The starting design is an 85-residue minibinder that lays one strand alongside a strand of its target, a bacterial oxidoreductase domain-containing protein, and rests its first helix against a target helix. All structures and binding outcomes here are computed predictions, not experimental measurements.

Target sequence: MHVLVEKPIAATVADAQRMIDAAKANDRVLMVGQVERFNPAVEAVKRAIDGEDVISIQITRVGPFPPRMGEVGVVIDLAVHDIDIIRHLTESEIVEVQPQLARTKADREDTALLQFRLANGTIAHITTNWVTPYKVRTLQVATANKFVVADLMTRQVTEYFGQQPDGSYSTRGVMSWPAEPLKKELEAFAHAIRTGEPPAVTGEDGLRNLEVALRCLGEG

Starting binder sequence: NEEAKKYGKKVAKYAKEIGLNPFIIRMYDDDDDDDDDDVIIIYDGKAYFFENVKSFVFDDDDNTITLYKKSGEIITVILVPLPPQ

Co-folded model of the target and the binder:
Amino acid sequence: MHVLVEKPIAATVADAQRMIDAAKANDRVLMVGQVERFNPAVEAVKRAIDGEDVISIQITRVGPFPPRMGEVGVVIDLAVHDIDIIRHLTESEIVEVQPQLARTKADREDTALLQFRLANGTIAHITTNWVTPYKVRTLQVATANKFVVADLMTRQVTEYFGQQPDGSYSTRGVMSWPAEPLKKELEAFAHAIRTGEPPAVTGEDGLRNLEVALRCLGEG
Amino acid sequence: NEEAKKYGKKVAKYAKEIGLNPFIIRMYDDDDDDDDDDVIIIYDGKAYFFENVKSFVFDDDDNTITLYKKSGEIITVILVPLPPQ
């Protein structure tokens, strides 16, 4: 029976690996539910930067405390989405992690500033917290030729390009098609099952996301 | 819980629309740091919820899912083959 695992893939790297191995041994598709990968704005950014040399990525994911306090902090609850987005957009792995964490009202971190270096040389930053009274979810990508800005909530995507010595530049909107991310996620899962191709978000993707998150927490 | 039930019903609806049946959803239980999960079985457009599942085994020959709960409880689910659409 095929398995869809909601993020995070597991509480530990060892458990994540056992799930991956079990799926292989039983010839089953294991896909991780990194739903933001199916956000139309994220897809639009990926199209806009296709063929580009990505210099930096900045992501903001902030909002109020959840109605029910769980056992995990913002790194596992929120930043894991952005870790996956960074890996997805760059097609590279995070090799250096420099976290700054704070605990203001919870037993776990409720504020995190996370800096990364990727194997391909890209640098990245995530700002995430539960101490903002309103939600902000933004993504900014700088390449050698472009600067791309996305609002992951409104799904507006704008690219800035053609910078001249006099400081002038051009802008254009990037098409972001309306889509339900959960349904797109399930369609990708079905595609992997029907074709035998690797799922859009593999168990290995989930394991890599978890490893980075645990390193940010000093646990991995 | 109520959010997991809403999620499972939404998934079951979409799964039926796209002809995806059956499958399992594992959800990390953020109220518990002991590696047990909530499990949702999606079958024939419906979602079946099981809490605090430590592990599960699917038997292709018997078309059954055995759920091993953290409490030690064992639940066996028998999937009836789908009729032609």
């Amino acid at each position: 029976m095929h398995v869809l695992v909601e993020k995070p893939i597991a509480a530990t790297v060892a458990d994540a690996q056992r799930m991956i191995d079990a799926a292989k041994a039983n010839d089953r598709v294991l896909m991780v539910g990194q739903v933001e990968r199916f956000n139309p704005a994220v897809e639009a950014v990926k199209r806009a930067i296709d063929g580009e040399d990505v210099i930096s990525i900045q992501i903001t994911r902030v909002g109020p405390f959840p109605p029910r306090m769980g056992e995990v902090g913002v790194v596992i609850d929120l930043a894991v989405h952005d870790i996956d987005i960074i890996r997805h957009l760059t097609e590279s792995e995070i090799v250096e992690v420099q976290p700054q964490l704070a605990r203001t009202k919870a037993d776990r971190e409720d504020t995190a500033l996370l800096q990364f270096r990727l194997a391909n040389g890209t640098i990245a930053h995530i700002t995430t917290n539960w101490v903002t009274p309103y939600k902000v979810r933004t993504l900014q990508v700088a390449t050698a030729n472009k600067f791309v800005v996305a609002d992951l909530m409104t799904r507006q995507v704008t690219e800035y390009f053609g910078q001249q010595p006099d400081g002038s530049y051009s802008t254009r909107g990037v098409m972001s098609w309306p889509a339900e991310p959960l349904k797109k996620e399930l369609e990708a899962f079905a595609h992997a099952i029907r074709t035998g191709e690797p799922p859009a978000v593999t168990g290995e993707d989930g394991l890599r996301n978890l490893e980075v998150a645990l390193r940010c927490l000093g646990e991995g | 819980n109520e959010e997991a039930k809403k999620y499972g019903k939404k998934v079951a609806k979409y799964a039926k629309e796209i002809g995806l049946n059956p499958f399992i959803i594992r959800m990390y239980d953020d109220d518990d740091d002991d590696d047990d999960d909530d499990v949702i079985i999606i079958y024939d457009g419906k979602a079946y919820f099981f809490e605090n599942v430590k592990s599960f085994v699917f038997d292709d020959d018997d078309n059954t899912i055995t759920l091993y709960k953290k409490s030690g409880e064992i639940i066996t689910v028998i999937l009836v083959p789908l009729p032609p659409q």

Along the binder strand, I24 and R26 make backbone hydrogen bonds to target H2, L4 and E6. Binder Y7, V11, Y14, I18, L20 and F23 cover a greasy stretch of target helix that includes L182, L186 and F189. An aspartate-rich binder loop passes target E71 and V72. Each step makes one or more swaps in the parent sequence, meaning the best design so far.

Step 1 combines Y7H, V11Q, F23L and D35R, and is strongly disfavored by the calculation. In the parent sequence, Y7 hydrogen-bonds to target E6, V11 and F23 meet the target's nonpolar helix face, and D35 sits near target D15. The variant cannot be placed reliably. Making that helix cover smaller or more polar is a plausible cause, but no single swap can be blamed.

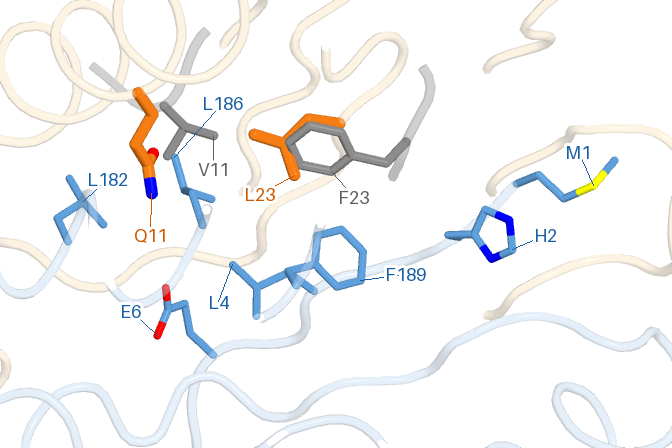
V11Q and F23L are shown with old side chains in gray, new ones in orange, and target residues, including L182, L186 and F189, in blue. The close-ups each come from a single predicted structure, whose polar contacts are dashed; some don't hold up in repeat predictions, and the text doesn't count them.

Step 2, with Y14W, P22I, R26F and D35Y, gives a poorer predicted binder. The tryptophan loses target L186 and the phenylalanine loses target V3, while the isoleucine keeps target M1 and the new tyrosine only grazes the surface. Backbone hydrogen bonds from binder G19 and D30 also disappear. Greasier side chains do not automatically make more contact.

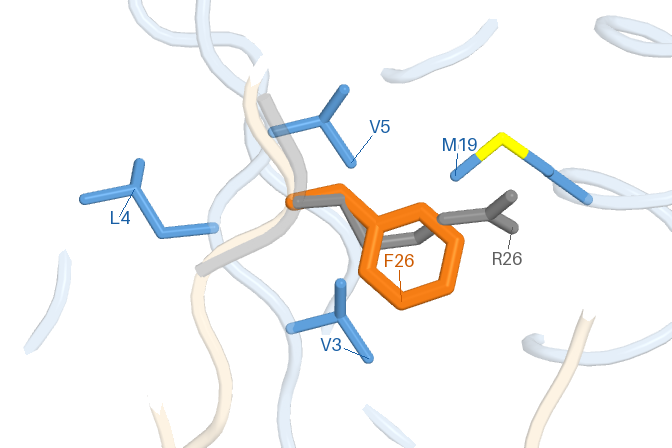
R26F is shown beside target V3, L4, V5 and M19.

Step 3 tries R26P and Y28F, and the prediction hardly moves. Proline has no amide hydrogen to donate, consistent with the loss of the backbone bond to target L4, though the bond to E6 survives. The ring at binder position 28 leaves target P8, A11 and V72 for M19. New contacts from binder F23 and I24 to the target strand may offset the losses. The starting design remains the parent sequence.

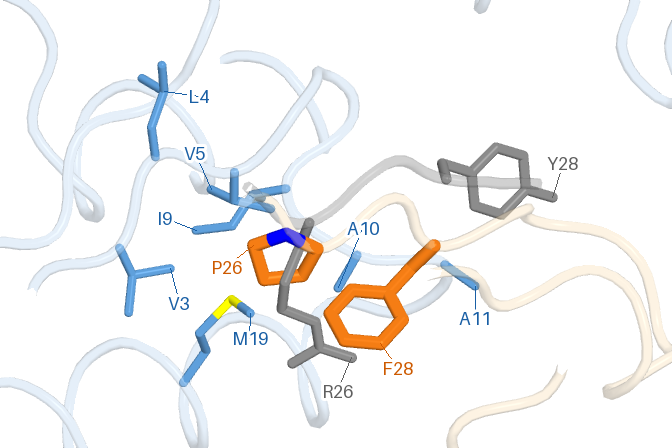
R26P and Y28F appear with target V3, L4, V5, A11 and M19.

Step 4 brings in V11M, R26Q, D30F and F58D, a set that the calculation favors. Binder F30 gives up the aspartate's backbone bond to target E71 but settles among target P8, A11, V72 and I76, a nonpolar patch suited to an aromatic ring. Binder D58 still touches target M1, and adds a hydrogen bond to its backbone and a salt bridge to target R28. Binder M11 keeps target L186 but not L182, and binder Q26 preserves the strand pairing with less side-chain contact. Positions 30 and 58 look like the sources of the gain, though neither is tested alone. All four swaps enter the parent sequence.

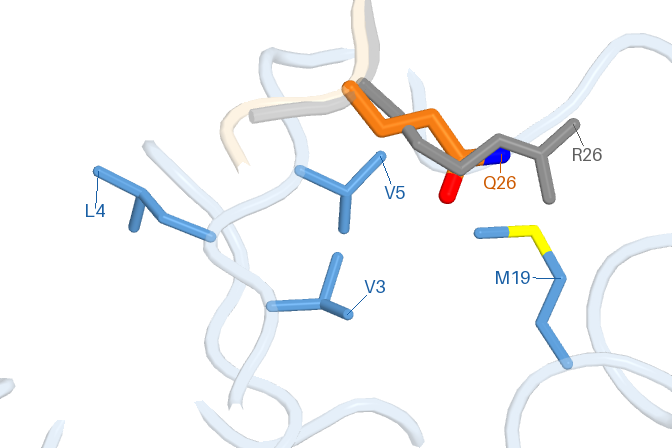
R26Q is drawn against target V3, L4, V5 and M19.

Step 5 pairs M11Y with I24S and is far less likely to bind, by the model. No dependable pose emerges, so only the old contacts can guide us. Binder M11 lies against target L186, where a rigid tyrosine may not fit. Binder I24 rests on target M1 and pairs with target H2 and L4; serine could keep those backbone bonds, but offers little nonpolar surface and favors strands less. Either swap could be responsible.

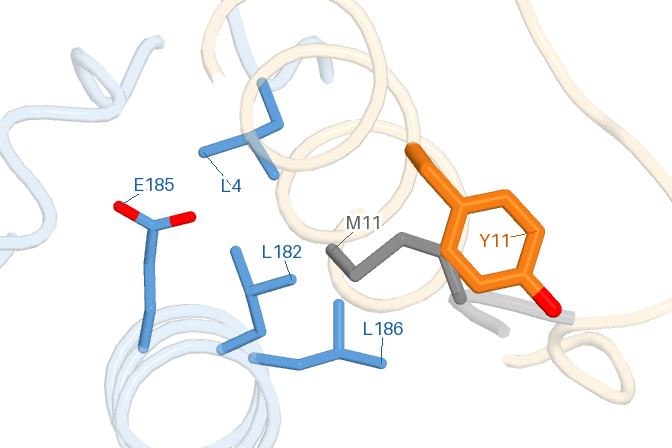
M11Y, laid onto the earlier design's pose, is shown with target L4, L182, E185 and L186.

Step 6 makes P22Q and Y28V, yielding a better predicted binder. Glutamine touches target M1 as proline did, and valine contacts target A10 where tyrosine contacted A11. These small shifts do not explain the gain. One possibility is a more regular binder strand, since proline fits strands poorly and valine fits them well. Both swaps are carried forward.

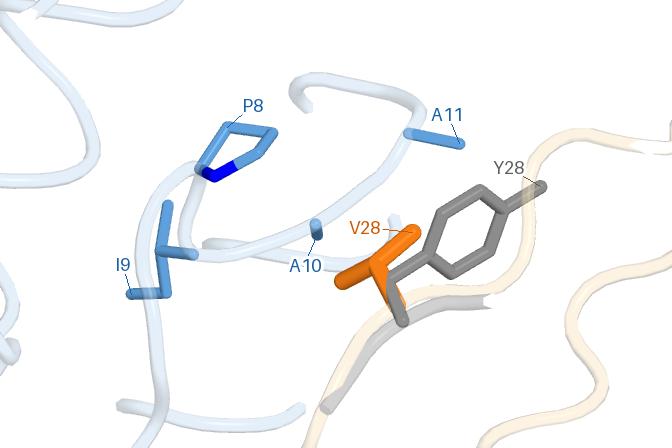
Y28V is shown next to target P8, I9, A10 and A11.

Step 7 is the single swap L20K, and the calculation disfavors it heavily. The leucine nestles among target L186, F189 and A190, whereas the lysine variant has no trustworthy placement. The likely reason is the cost of burying a charge among nonpolar side chains that cannot compensate it. Because nothing else changes, the loss can be assigned to this position.

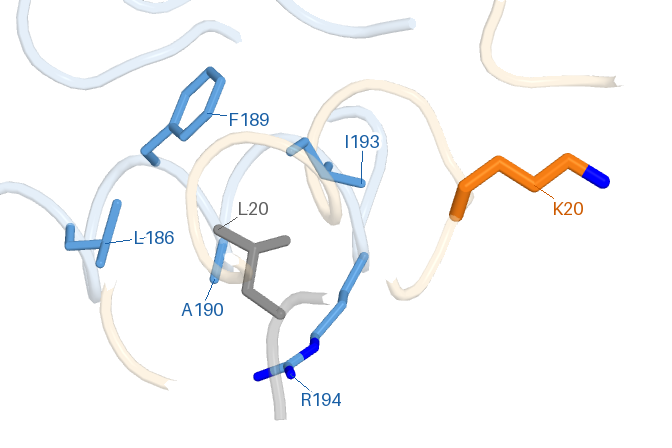
L20K, laid onto the earlier design's pose, appears with target L186, F189, A190, I193 and R194.

With Y14E, I18Y, Q22M and Q26M, step 8 produces a much poorer predicted binder. Binder E14 forms a salt bridge to target K183 but gives up target L182, and binder E17 loses its own bridge to that lysine. The backbone bonds from binder positions 18 and 19 to target R194 vanish, and binder F23 leaves target L186. On the strand, binder M22 keeps target M1, while binder M26 adds target V3 and M19. Disruption along the helix appears to outweigh that added contact.

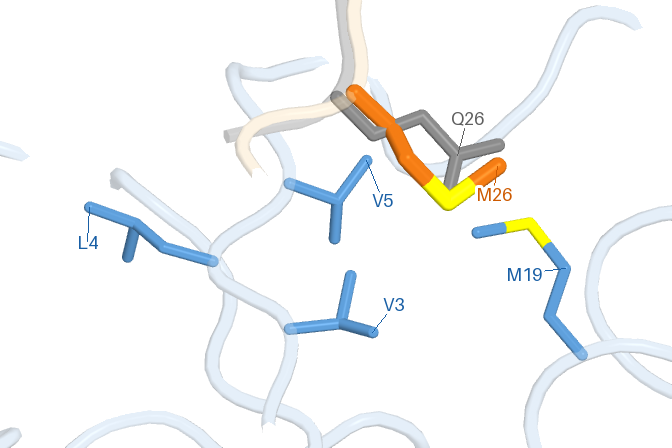
Q26M is shown with target V3, L4, V5 and M19.

Step 9 tests D31R and D60E and comes out about level with the parent sequence, which is retained. Arginine removes a negative charge near target E71 but scarcely reaches that residue. Glutamate loses the salt bridge that binder D60 made to target R28. The effects may cancel, or both may be small.

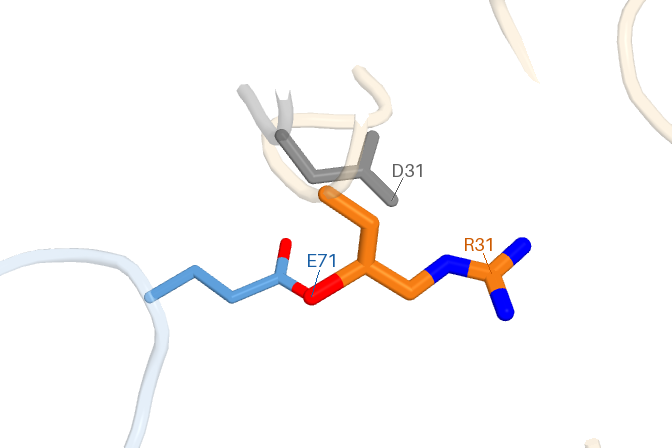
D31R is drawn near target E71.

After Q22I and I25V in step 10, the design is less likely to bind, by the model. Binder position 22 still touches target M1, and position 25 only brushes target L4 and E6 with either side chain, so the contacts leave the loss unexplained. Isoleucine or methionine at 22 also featured in the setbacks of steps 2 and 8, but always alongside other swaps.

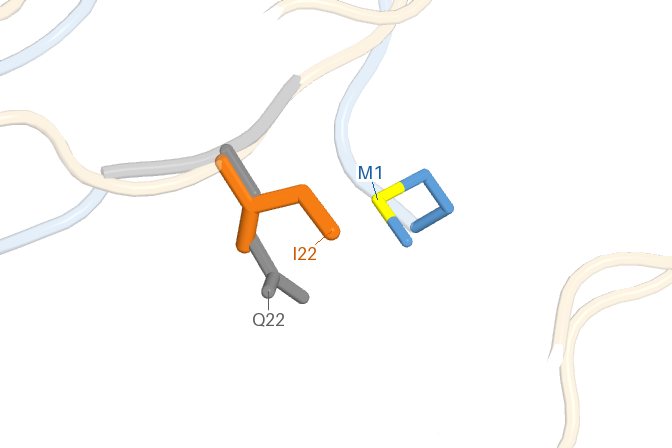
Q22I is shown beside target M1.

Step 11 makes one swap, F56W, and is favored by the calculation. On the binder's fourth strand, phenylalanine touched target V3; tryptophan keeps that contact and extends to target R28. Its larger ring system is well suited to lying against an arginine side chain, which probably accounts for the gain. W56 joins the parent sequence.

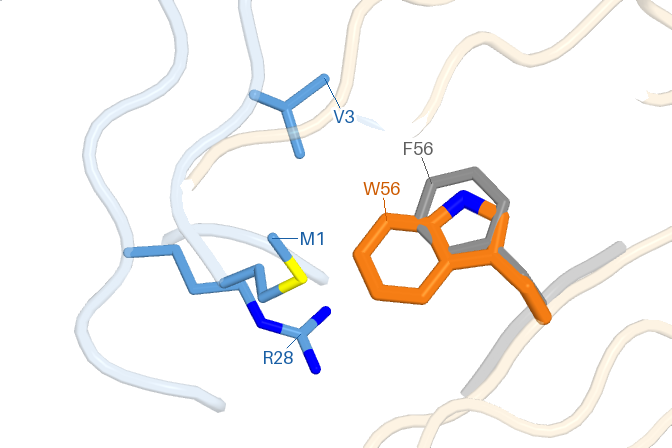
F56W appears with target M1, V3 and R28.

Step 12 places D31A and D33K in the acidic loop, leaving predicted binding essentially unchanged. Alanine rests against target E71, which the aspartate only skimmed, and lysine reaches target A11 from a position that had no lasting contact. Such contacts from a probably flexible loop seem to be worth little, and neither swap is kept.

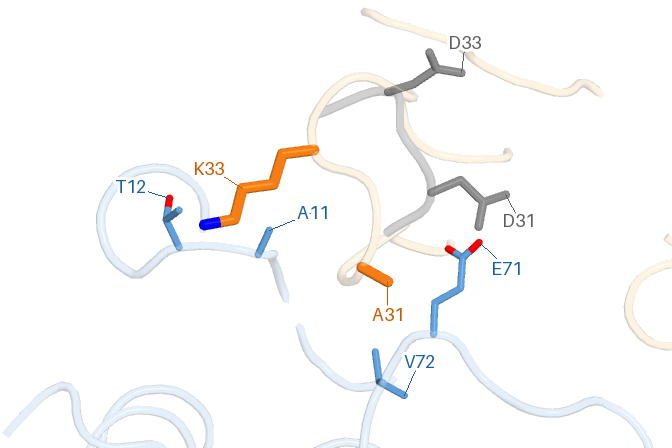
D31A and D33K are shown with target A11, T12, E71 and V72, with the old binder laid onto the new pose.

Step 13 takes D31A alone, and the calculation is indifferent. Both side chains make only glancing contact with target E71, suggesting that any repulsion here is too weak for its removal to matter.

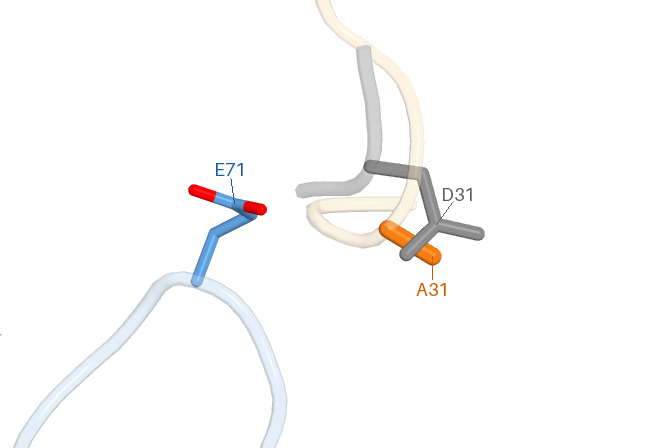
D31A is drawn beside target E71.

In step 14, D60E alone is about as likely to bind, by the model, as the parent sequence. By now binder D60 has no persistent contact with the target, and the longer glutamate finds none either.

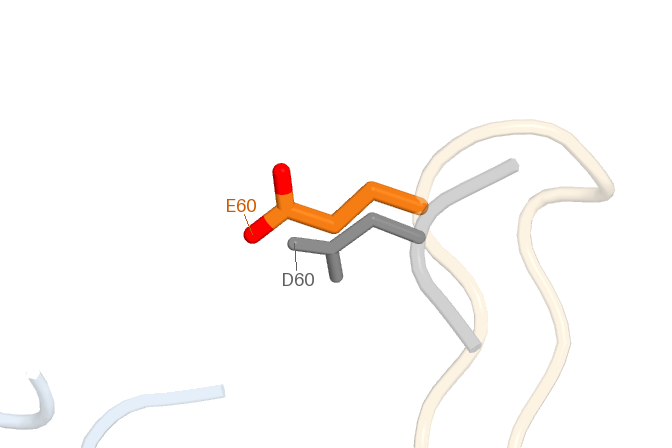
D60E is shown with no target residue close enough to be drawn.

Step 15, P84N, is neither favored nor disfavored. This position lies near the binder's C-terminus, and neither proline nor asparagine engages the target there in any steady way.

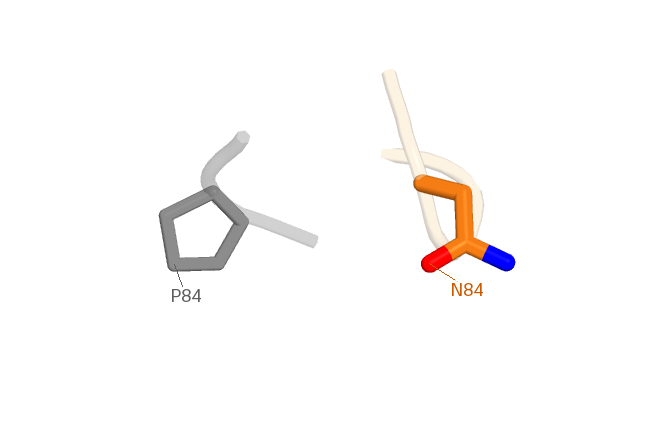
P84N is shown with the old binder laid onto the new pose and no target residue near enough to draw.

Step 16 makes K10R in the first helix and gives a comparable predicted binder. The swap preserves the positive charge, and arginine, like lysine, only skirts target L182.

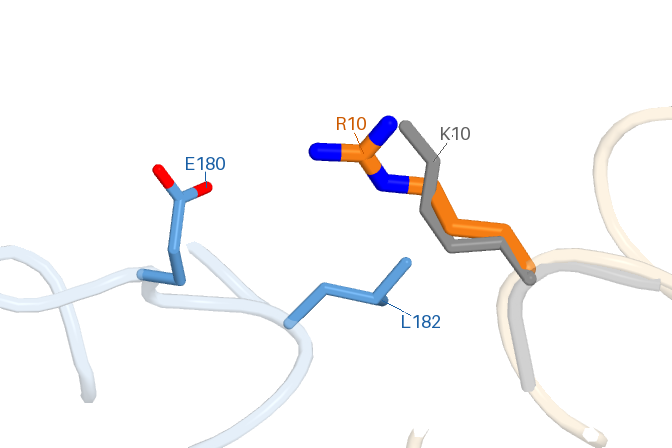
K10R appears with target E180 and L182.

Step 17 combines D31A and D60E, with no appreciable change in the prediction. Binder position 31 remains at the fringe of target E71, and the glutamate comes just within reach of target R28. Swaps that are neutral separately stay neutral together here, and the parent sequence stands.

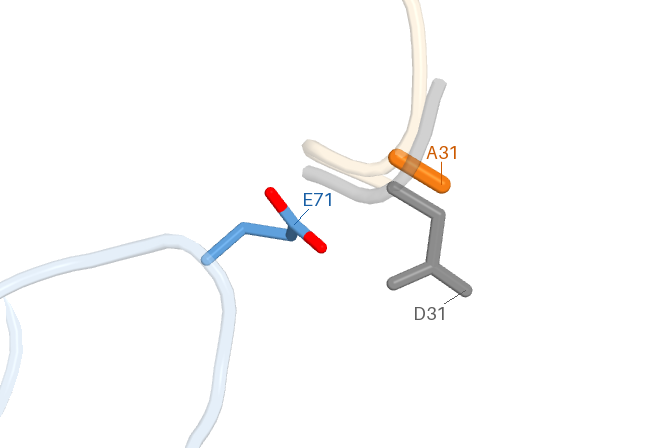
D31A is shown near target E71.

The best design overall is the one from step 11, carrying V11M, P22Q, R26Q, Y28V, D30F, F56W and F58D. It is a far better predicted binder than the start, and its interface is modelled with confidence.

Final binder sequence: NEEAKKYGKKMAKYAKEIGLNQFIIQMVDFDDDDDDDDVIIIYDGKAYFFENVKSWVDDDDDNTITLYKKSGEIITVILVPLPPQ

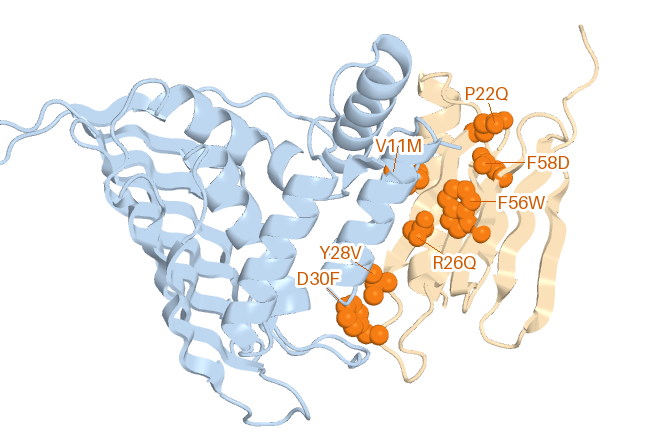
The whole final complex is shown with the target in pale blue, the binder in pale orange, and side chains that differ from the start as orange spheres.

Against this target, the predictions favor a paired strand next to a nonpolar cover for the target helix. Binder I24 and Q26 supply the backbone bonds to target H2, L4 and E6, and the flanking Q22 and V28 are favored as a pair. Binder M11, Y14, I18, L20 and F23 cover the face around target L182, L186 and F189, with the most direct evidence for keeping a nonpolar residue at 20. Polar contacts border that face: binder Y7 to target E6, binder E17 to target K183, and the binder backbone at 18 and 19 to target R194.

Further out, the predictions favor tryptophan at 56, against target V3 and R28. They also favor, as part of a group of swaps, an aromatic ring at 30 for the patch around target P8 and V72, and an aspartate at 58 for target M1 and R28. They argue against lysine at 20 and, less certainly because those swaps came in combinations, against reshaping the helix cover, serine at 24, and isoleucine or methionine at 22. The swaps tried at the peripheral binder positions 10, 31, 33, 60 and 84 make little predicted difference.